Biochemist: What surface of the target does the binder cover?

Structural biologist: The modelled site is a patch of helices and a short loop, mixing charged and hydrophobic side chains, on a co-chaperone DjlA N-terminal domain-containing protein from Cytophagales. All structures and outcomes here are computed predictions, not laboratory measurements.

Biochemist: The target sequence is: MNTRSENSILIKLYYLTASADGRISENEKIFFKAMCEHEEISEDEVESTLPLLMSREEDEVMNECIKDLKTRSKKFQIEAVAWMATIANSDGFMAQEEWQLIYRLYNKEFSLDLSELLLIQKKHMKYCLKFKSMHAA

The starting antibody Fv is: VH: EVQLVESGGGLVQPGGSLRLSCAASGFTISNDIIHWVRQAPGKGLEWVASIMLQVGKTSYADSVKGRFTISADTSKNTAYLQMNSLRAEDTAVYYCARQYVDRYFSRFGFDYWGQGTLVTVSS VL: DIQMTQSPSSLSASVGDRVTITCRASQSIRYFLAWYQQKPGKAPKLLIYSADSLESGVPSRFSGSRSGTDFTLTISSLQPEDFATYYCQQLRSLPPTFGQGTKVEIK

Predicted starting complex, target first:
Amino acid sequence: MNTRSENSILIKLYYLTASADGRISENEKIFFKAMCEHEEISEDEVESTLPLLMSREEDEVMNECIKDLKTRSKKFQIEAVAWMATIANSDGFMAQEEWQLIYRLYNKEFSLDLSELLLIQKKHMKYCLKFKSMHAA
Amino acid sequence: EVQLVESGGGLVQPGGSLRLSCAASGFTISNDIIHWVRQAPGKGLEWVASIMLQVGKTSYADSVKGRFTISADTSKNTAYLQMNSLRAEDTAVYYCARQYVDRYFSRFGFDYWGQGTLVTVSS
Amino acid sequence: DIQMTQSPSSLSASVGDRVTITCRASQSIRYFLAWYQQKPGKAPKLLIYSADSLESGVPSRFSGSRSGTDFTLTISSLQPEDFATYYCQQLRSLPPTFGQGTKVEIK
């Protein structure tokens, strides 16, 4: 179970990742809902966090998010970046801006184990695809 | 249907003041971003100010900072632009416009605009 | 501030022509770009958001594209009602600056 601070990090990462190329697809929105269900993030937490992010400079939000994420466990860091990679890949491809952001986080900022990251991303992808199929009707 | 209606334009002397209104219907202004955009006669579009009521944030173009104030009255679903210390270069048609905000904060364009209200600053 | 440079400033074309208008950003704005149509005496009308997404109710002859910091509005087959001035706008950062406009005249 995540803390409220950890939920805020995940919401910030979604915002930064999904809007990295300047647009958010319907599949990215569905995958974000799936992440929120999986991580037990309430709609109230989303509604109290996302409007504040839109009012701030994107680089400020990014730097704050990285700083906060650095205070978390390696396990949480990997889970968070895996969620970003899963959401960004919701259409079966990533925009260059999304890939660059994910590369920066896993390699440059946090030196995460790529093999472990890809394994967790695969689990998250399976969850999101199941969630999508159950909510498509 | 979404609709925005500006009012309050007119002729005013340099140094004078004027308050523009933007009455909204078909949506709640507290949920979206309201912008003021002006267009001088024969010129292009210039962004002036915005208000995002969800977080209480206002923003202004450098050309109007300290002279113009954007505000809103949610009970009337109306935004306002208070214009003080008016100058000849403030002469323009003033539009209010909506930027729709979804719960996922896609950055949409300004999807609805009012008809505009003319402000003329002349001695 | 991010400057948006449109070209051409004006053009004349015949009904049925393919028309292309270009907008260049002074720095990366990713896909945070909108296109507007403005007819004389009227407010601007949103055509394209997110660089390439067609606004609801806009005819499919309008399309947008991005290549780096260059953005293109295309009208595949110009119609008489497309006589207007077209503006791009960046939405990456404040102030959300507009291009200077491109006037399209139908011959």
């Amino acid at each position: 179970m995540n803390t409220r601070s950890e939920n805020s990090i995940l919401i910030k990462l979604y915002y930064l990742t999904a809007s990295a190329d300047g647009r958010i697809s319907e599949n990215e929105k569905i995958f974000f809902k799936a992440m929120c269900e999986h991580e037990e993030i309430s709609e109230d937490e989303v509604e109290s966090t996302l409007p504040l992010l839109m009012s701030r400079e994107e680089d400020e939000v990014m730097n704050e998010c990285i700083k906060d994420l650095k205070t978390r466990s390696k396990k949480f860091q990997i889970e968070a970046v895996a969620w970003m990679a899963t959401i960004a890949n919701s259409d079966g491809f990533m925009a260059q801006e999304e890939w660059q952001l994910i590369y920066r986080l896993y390699n440059k900022e946090f030196s995460l184990d790529l093999s472990e990251l890809l394994l967790i991303q695969k689990k998250h992808m399976k969850y999101c695809l199941k969630f999508k199929s159950m909510h498509a009707a | 249907e979404v609709q925005l209606v500006e009012s309050g334009g007119g002729l005013v002397q340099p140094g004078g003041s004027l308050r523009l209104s933007c009455a909204a219907s078909g949506f709640t202004i507290s949920n979206d971003i309201i912008h003021w955009v002006r267009q001088a006669p024969g010129k292009g579009l210039e962004w002036v100010a915005s208000i995002m009521l969800q977080v209480g944030k206002t923003s202004y173009a450098d050309s109007v900072k300290g002279r113009f104030t954007i505000s809103a009255d949610t009970s009337k679903n109306t935004a306002y632009l208070q214009m003080n210390s008016l100058r000849a270069e403030d002469t323009a048609v003033y539009y209010c416009a909506r930027q729709y905000v979804d719960r996922y904060f896609s950055r949409f364009g300004f999807d609805y605009w009012g008809q505009g209200t003319l402000v003329t600053v002349s001695s | 501030d991010i400057q948006m440079t449109q070209s051409p400033s004006s053009l004349s074309a015949s009904v049925g022509d393919r028309v292309t208008i270009t907008c260049r950003a002074s720095q990366s704005i990713r896909y945070f770009l909108a296109w507007y149509q403005q007819k004389p005496g009227k407010a601007p009308k949103l055509l394209i958001y997110s660089a390439d997404s067609l606004e609801s109710g806009v005819p499919s002859r309008f399309s947008g594209s991005r290549s780096g910091t260059d953005f293109t509005l295309t009208i595949s087959s110009l119609q008489p009602e497309d006589f207007a001035t077209y503006y791009c706008q960046q939405l990456r950062s404040l102030p959300p600056t507009f291009g200077q406009g491109t006037k399209v005249e139908i011959k």

Numbering is sequential along each chain, and binder residues are marked VH or VL. The first round changes Q to N at position 54 of VH, in CDR-H2. What happens?

Structural biologist: The starting design cannot be placed reliably on the target, so the glutamine has no dependable contacts. The mutant ranks about the same. Its placement is still uncertain with the shorter amide, and the mutation is dropped.

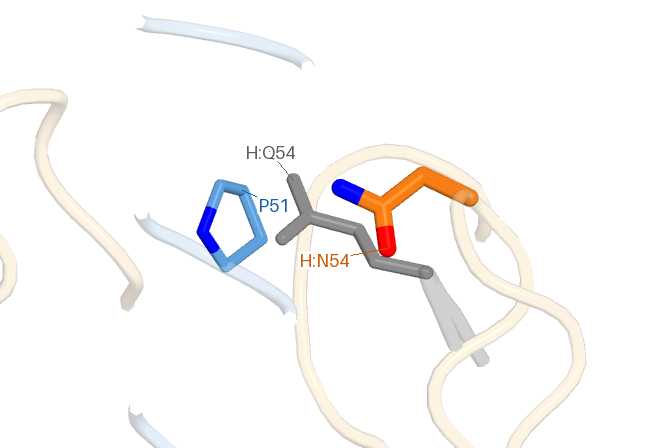
Q to N at VH position 54 near target P51, with the old side chain gray, the new one orange and target residues blue. The close-ups each come from a single predicted structure, whose polar contacts are dashed; some don't hold up in repeat predictions, and the text doesn't count them.

Biochemist: What about L to Y at position 91 of VL, in CDR-L3?

Structural biologist: The leucine's contacts are likewise unknown. This mutant ranks better and becomes the best design so far. The tyrosine makes no consistent contact with the target, so any explanation is indirect; perhaps it supports neighboring binder loops.

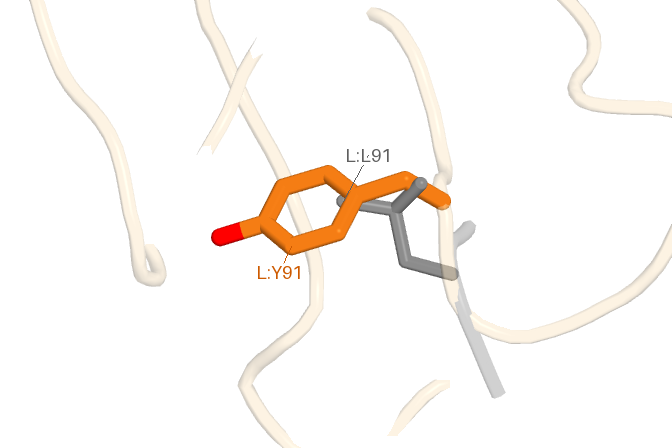
L to Y at VL position 91, with no target residue close enough to draw.

Biochemist: Next door, what does R to W at position 92 of VL do?

Structural biologist: The arginine only grazes target E58. The ranking hardly moves, so the arginine stays. Tryptophan rests against E58, but a ring beside a carboxylate apparently adds little.

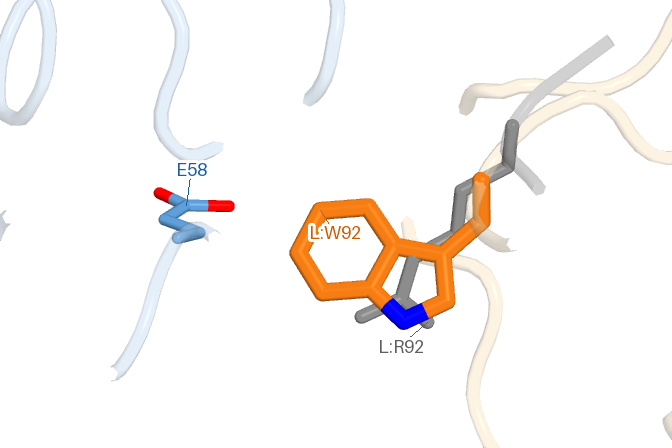
R to W at VL position 92, beside target E58.

Biochemist: And Q to R at position 54 of VH?

Structural biologist: In the best design so far, that glutamine lies against target P51. The mutant ranks about level and is not kept. Arginine preserves the contact and adds a salt bridge to target E47, whose benefit may be offset by the cost of stripping water from both charges.

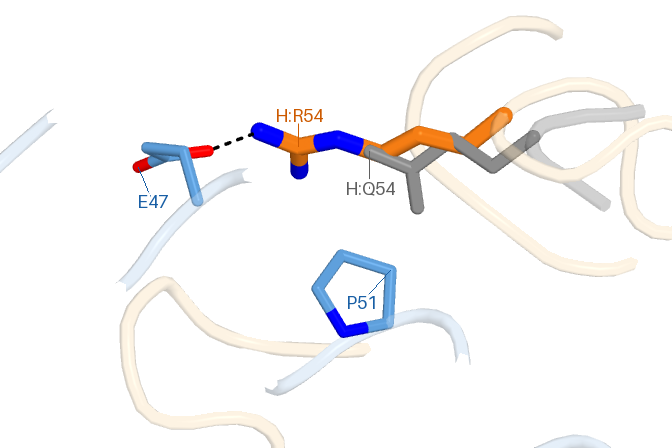
Q to R at VH position 54, with target E47 and P51.

Biochemist: The next round pairs two VL mutations, Y to F at position 31 in CDR-L1 and S to D at position 50 in CDR-L2. How does it fare?

Structural biologist: VL Y31 covers target D21, G22 and R23, with a backbone-to-backbone hydrogen bond to D21, while VL S50 brushes G22 and R23. The pair ranks worse and is discarded. The binder's placement becomes uncertain. The lost tyrosine hydroxyl or the added negative charge could be responsible, but neither is isolated.

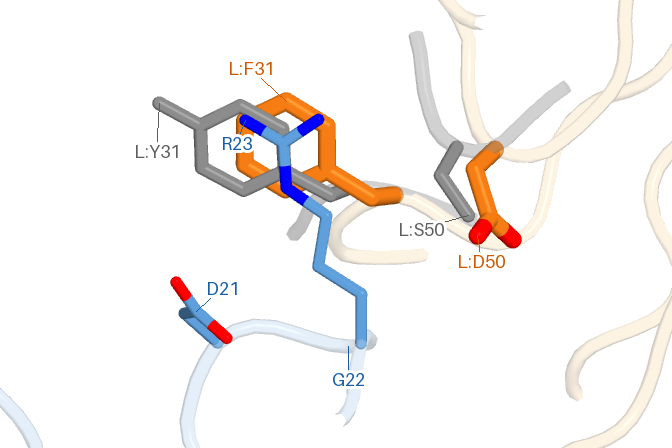
Y to F at VL position 31 and S to D at VL position 50, with target D21, G22 and R23.

Biochemist: In CDR-H3, what follows from Y to I at position 104 of VH?

Structural biologist: The tyrosine nestles against target K29, F32 and K33, and hydrogen-bonds to K33. The mutant is expected to be a far weaker binder, so tyrosine stays. No reliable arrangement emerges, plausibly because a short, branched side chain cannot replace a broad ring against phenylalanine and the lysines' carbon chains.

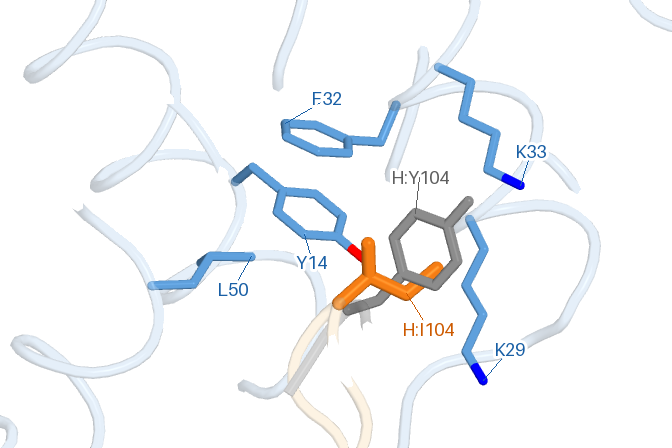
Y to I at VH position 104, with target Y14, K29, F32, K33 and L50.

Biochemist: How about Y to R at position 31 of VL?

Structural biologist: This is the tyrosine lying along target D21 to R23. The ranking is essentially unchanged, and the mutation is left behind. Arginine keeps the backbone bond and packing with D21, but sits near the like charge of R23, and VH R103 loses its salt bridge to target E47. The preserved backbone bond may explain the tolerance.

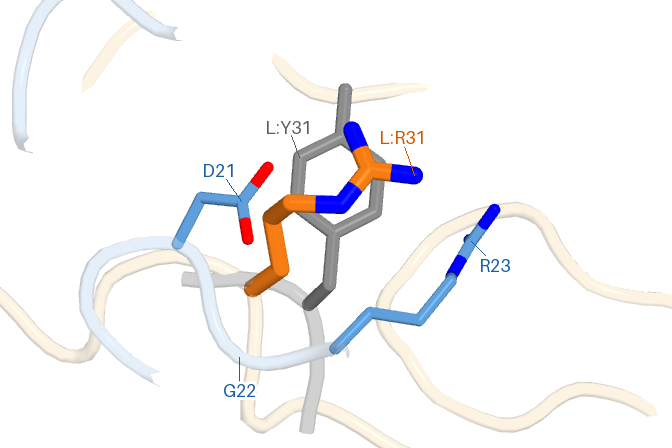
Y to R at VL position 31, beside target D21, G22 and R23.

Biochemist: What about R to A at position 103 of VH, together with F to R at position 32 of VL?

Structural biologist: VH R103, in CDR-H3, forms salt bridges with target E43 and E47, and VL F32, in CDR-L1, leans on target G22. This combination ranks worse and is set aside. It cannot be positioned with confidence. Losing the salt bridges is a plausible cause, though the VH mutation is never tried alone.

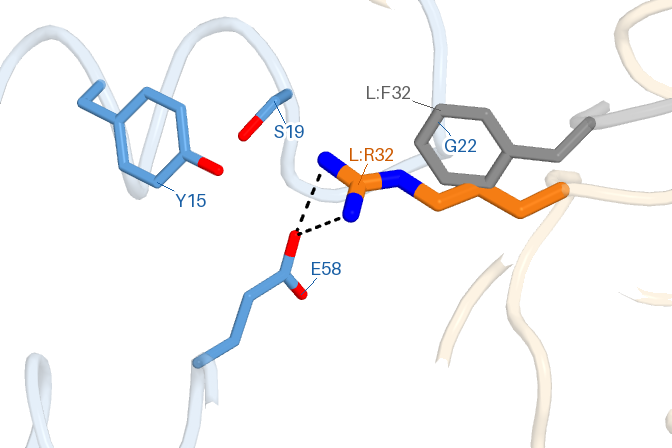
F to R at VL position 32, with target Y15, S19, G22 and E58.

Biochemist: And D to F at position 52 of VL, in CDR-L2?

Structural biologist: The aspartate makes a salt bridge with target R23. With phenylalanine the design ranks far worse, so aspartate remains. The binder no longer has a dependable placement, suggesting that this charge pair is an anchor a hydrophobic ring cannot replace.

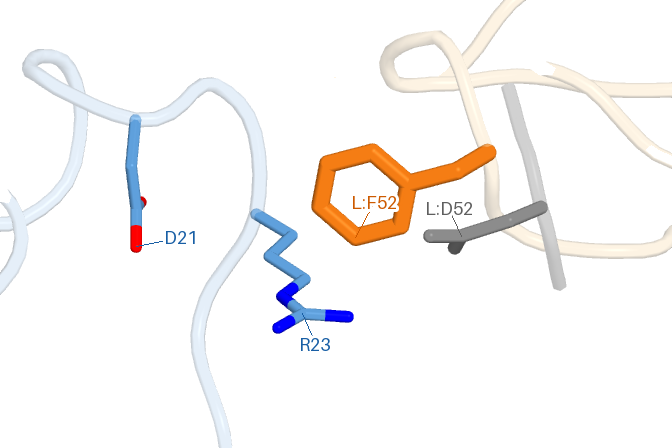
D to F at VL position 52, near target D21 and R23.

Biochemist: What does F to Q at position 32 of VL do?

Structural biologist: The phenylalanine rests on target G22. The mutant ranks better and is now the best design so far. Glutamine keeps that contact, while VH Y104 loses its hydrogen bond to target K33. The contacts don't explain the gain, although an amide may suit the exposed backbone around a glycine.

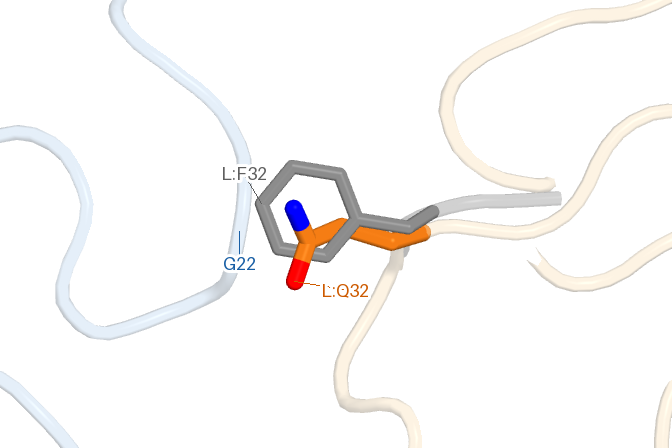
F to Q at VL position 32, against target G22.

Biochemist: Then comes F to G at position 105 of VH, in CDR-H3.

Structural biologist: That ring presses against target M54. Without it, the design is expected to be a far stronger binder, and the glycine is carried forward. It makes only glancing contact with target Y15, I24, L50 and M54. Removing the side chain probably lets the loop settle closer, or adopt a backbone shape other residues resist.

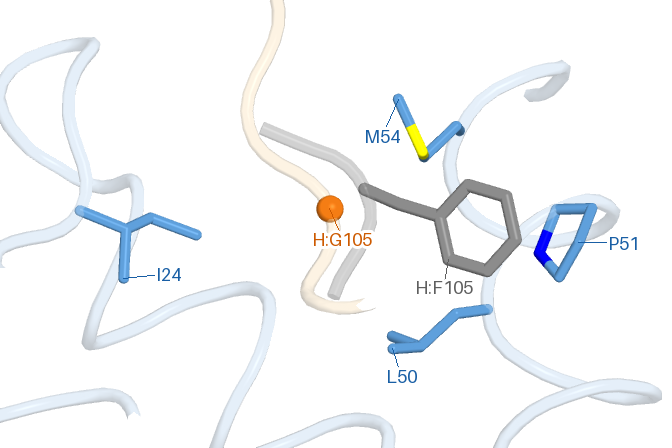
F to G at VH position 105, with target I24, L50, P51 and M54.

Biochemist: In VL, what about R to K at position 30 with R to T at position 92?

Structural biologist: At this stage both arginines form salt bridges with target E58. VL R30, in CDR-L1, also contacts target A20 and D21 and hydrogen-bonds to the A20 backbone. The pair ranks better, and both mutations are kept. VL K30 retains the E58 bridge and lies along target A20 to G22, VL T92 has no persistent contact, and VL Q32 gains a hydrogen bond to the G22 backbone. One positive partner may suffice for E58, but neither mutation can be credited separately.

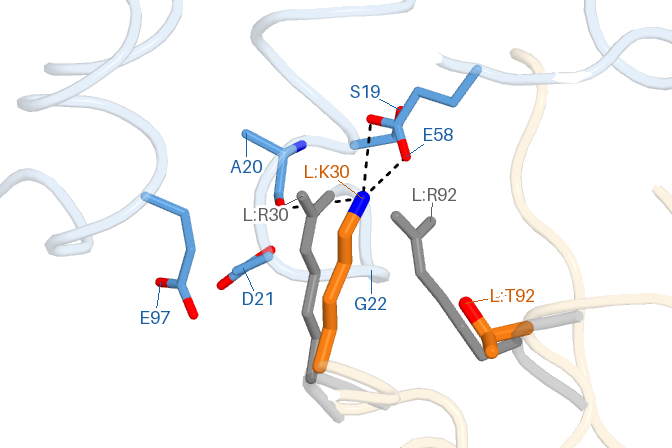
R to K at VL position 30 and R to T at VL position 92, with target residues including A20, D21, G22 and E58.

Biochemist: And Q to R at position 32 of VL?

Structural biologist: The glutamine touches target G22 and bonds to its backbone. The two designs rank about equally, so glutamine stays. Arginine keeps both interactions and adds a salt bridge to target E58, possibly redundant because VL K30 already pairs with it.

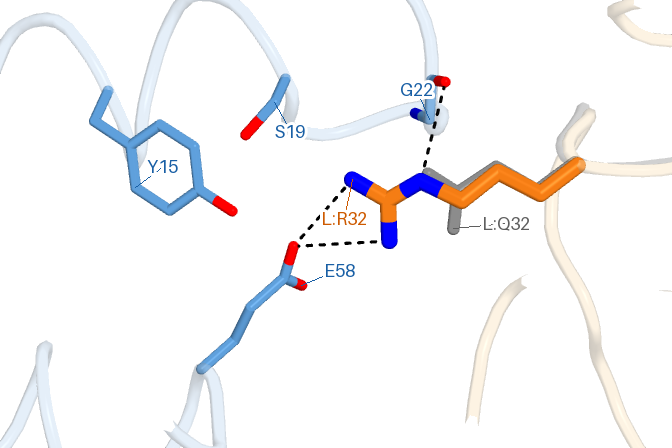
Q to R at VL position 32, with target Y15, S19, G22 and E58.

Biochemist: What happens with G to N at position 105 of VH?

Structural biologist: The glycine skims target Y15, I24, L50 and M54. Asparagine ranks far worse and is not adopted. It contacts Y15, L50 and M54 and hydrogen-bonds to the L50 backbone. However, VH M52 and VH V55 shift from target P51 to target M54 and S55, respectively, and VH R107 loses its hydrogen bond to the M54 backbone. Accommodating the side chain seems to displace the surrounding interface.

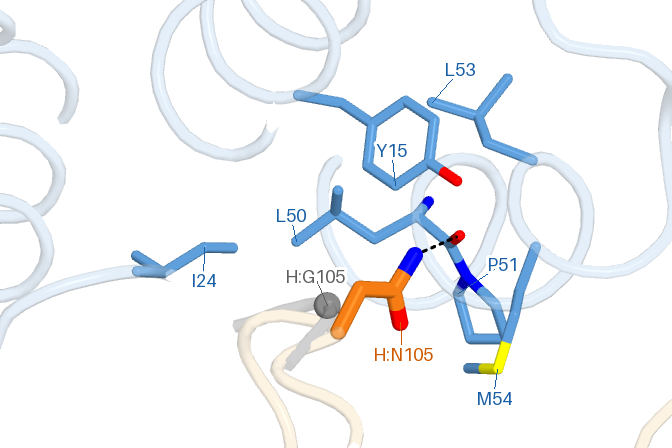
G to N at VH position 105, with target Y15, I24, L50, P51, L53 and M54.

Biochemist: And G to K at position 105 of VH?

Structural biologist: Starting from the same light glycine contacts, this mutation is expected to give a far weaker binder, and it is dropped. Lysine lies against target Y15, L50, P51 and M54, and VH M52 again moves from P51 to M54. Bulk is the likely shared problem, perhaps compounded by a charge in hydrophobic surroundings.

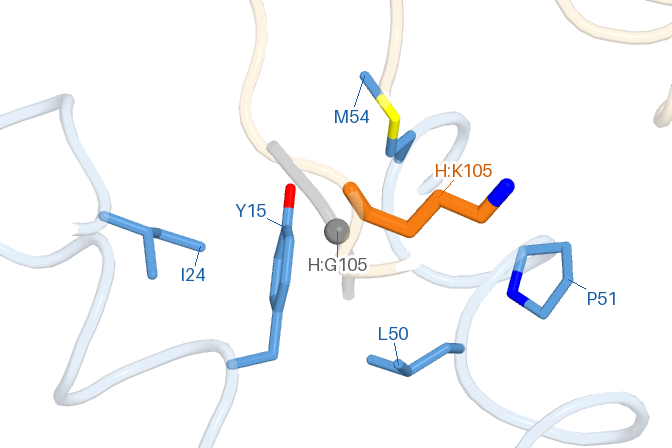
G to K at VH position 105, with target Y15, I24, L50, P51 and M54.

Biochemist: How does Y to R at position 104 of VH compare?

Structural biologist: The tyrosine sits against target K29, F32 and K33, and its backbone hydrogen-bonds to target Y14. Arginine ranks worse, so tyrosine is retained. The new residue keeps the backbone bond and the K29 and F32 contacts, and gains a salt bridge with target E43, but loses K33. As with isoleucine, the ring's fit appears hard to replace.

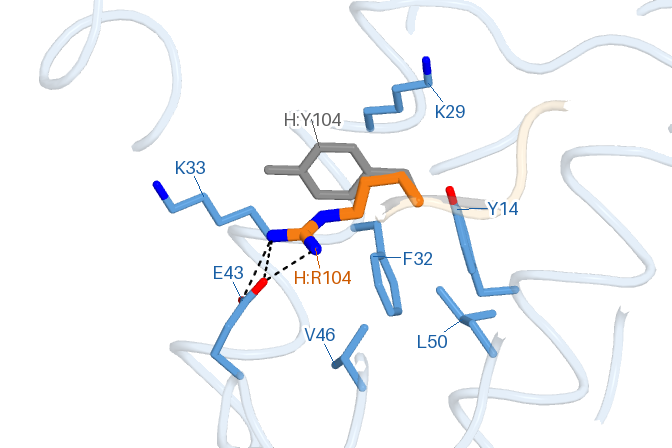
Y to R at VH position 104, with target residues including Y14, K29, F32, K33 and E43.

Biochemist: What about G to F at position 105 of VH, with Y to N at position 31 of VL?

Structural biologist: VH G105 lightly touches the patch around target L50 and M54, while VL Y31 contacts target D21 and R23 and bonds to the D21 backbone. This design ranks far worse, and neither mutation is kept. VH F105 meets target L50, P51 and M54. VL N31 keeps the backbone bond and adds another hydrogen bond to the D21 backbone, but leaves R23. VL S50 gains a backbone hydrogen bond to R23, and VL Q32 loses its bond to target G22. The earlier comparison of phenylalanine and glycine points to the restored ring, though the VL mutation may contribute.

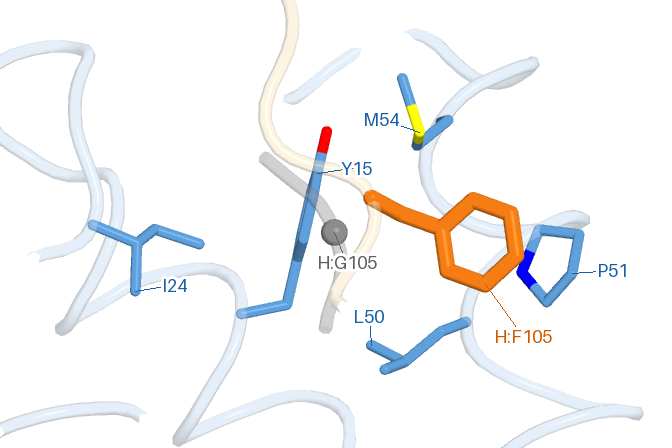
G to F at VH position 105, with target Y15, I24, L50, P51 and M54.

Biochemist: Which design is best overall?

Structural biologist: The one carrying VH G105 with VL K30, Q32, Y91 and T92. It ranks far better than the start, and its interface is predicted with confidence.

Its sequence is: VH: EVQLVESGGGLVQPGGSLRLSCAASGFTISNDIIHWVRQAPGKGLEWVASIMLQVGKTSYADSVKGRFTISADTSKNTAYLQMNSLRAEDTAVYYCARQYVDRYGSRFGFDYWGQGTLVTVSS VL: DIQMTQSPSSLSASVGDRVTITCRASQSIKYQLAWYQQKPGKAPKLLIYSADSLESGVPSRFSGSRSGTDFTLTISSLQPEDFATYYCQQYTSLPPTFGQGTKVEIK

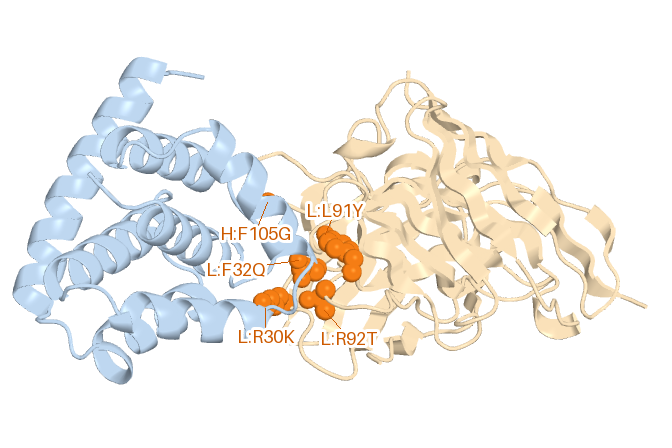
The final complex, with the target pale blue, the binder pale orange and side chains that differ from the start as orange spheres.

Biochemist: So what does this target want from a binder?

Structural biologist: In CDR-H3, the predictions favor tyrosine at VH 104, against target K29, F32 and K33, followed by glycine at VH 105. Around them, VH D102 and VH R103 pair with the opposite charges of target K29 and E47, and VH R107 bonds to the target M54 backbone. CDR-H2 covers target P51, partly through hydrophobic VH M52 and VH V55. Most of these supporting positions are never varied.

Along the target loop, the predictions favor an acid at VL 52 for target R23, a backbone hydrogen bond from VL 31 to target D21, and a hydrogen-bond donor at VL 32 for target G22, with a positive residue at VL 30 reaching target E58. Tyrosine is preferred over leucine at VL 91, apparently for indirect reasons.

They argue against adding a side chain at VH 105, replacing the ring at VH 104, or swapping the VL 52 acid for a hydrophobic group. Extra salt bridges to target E43, E47 or E58 bring no predicted gain in these rounds, so preserving the fit of the loops appears to matter more than adding contacts.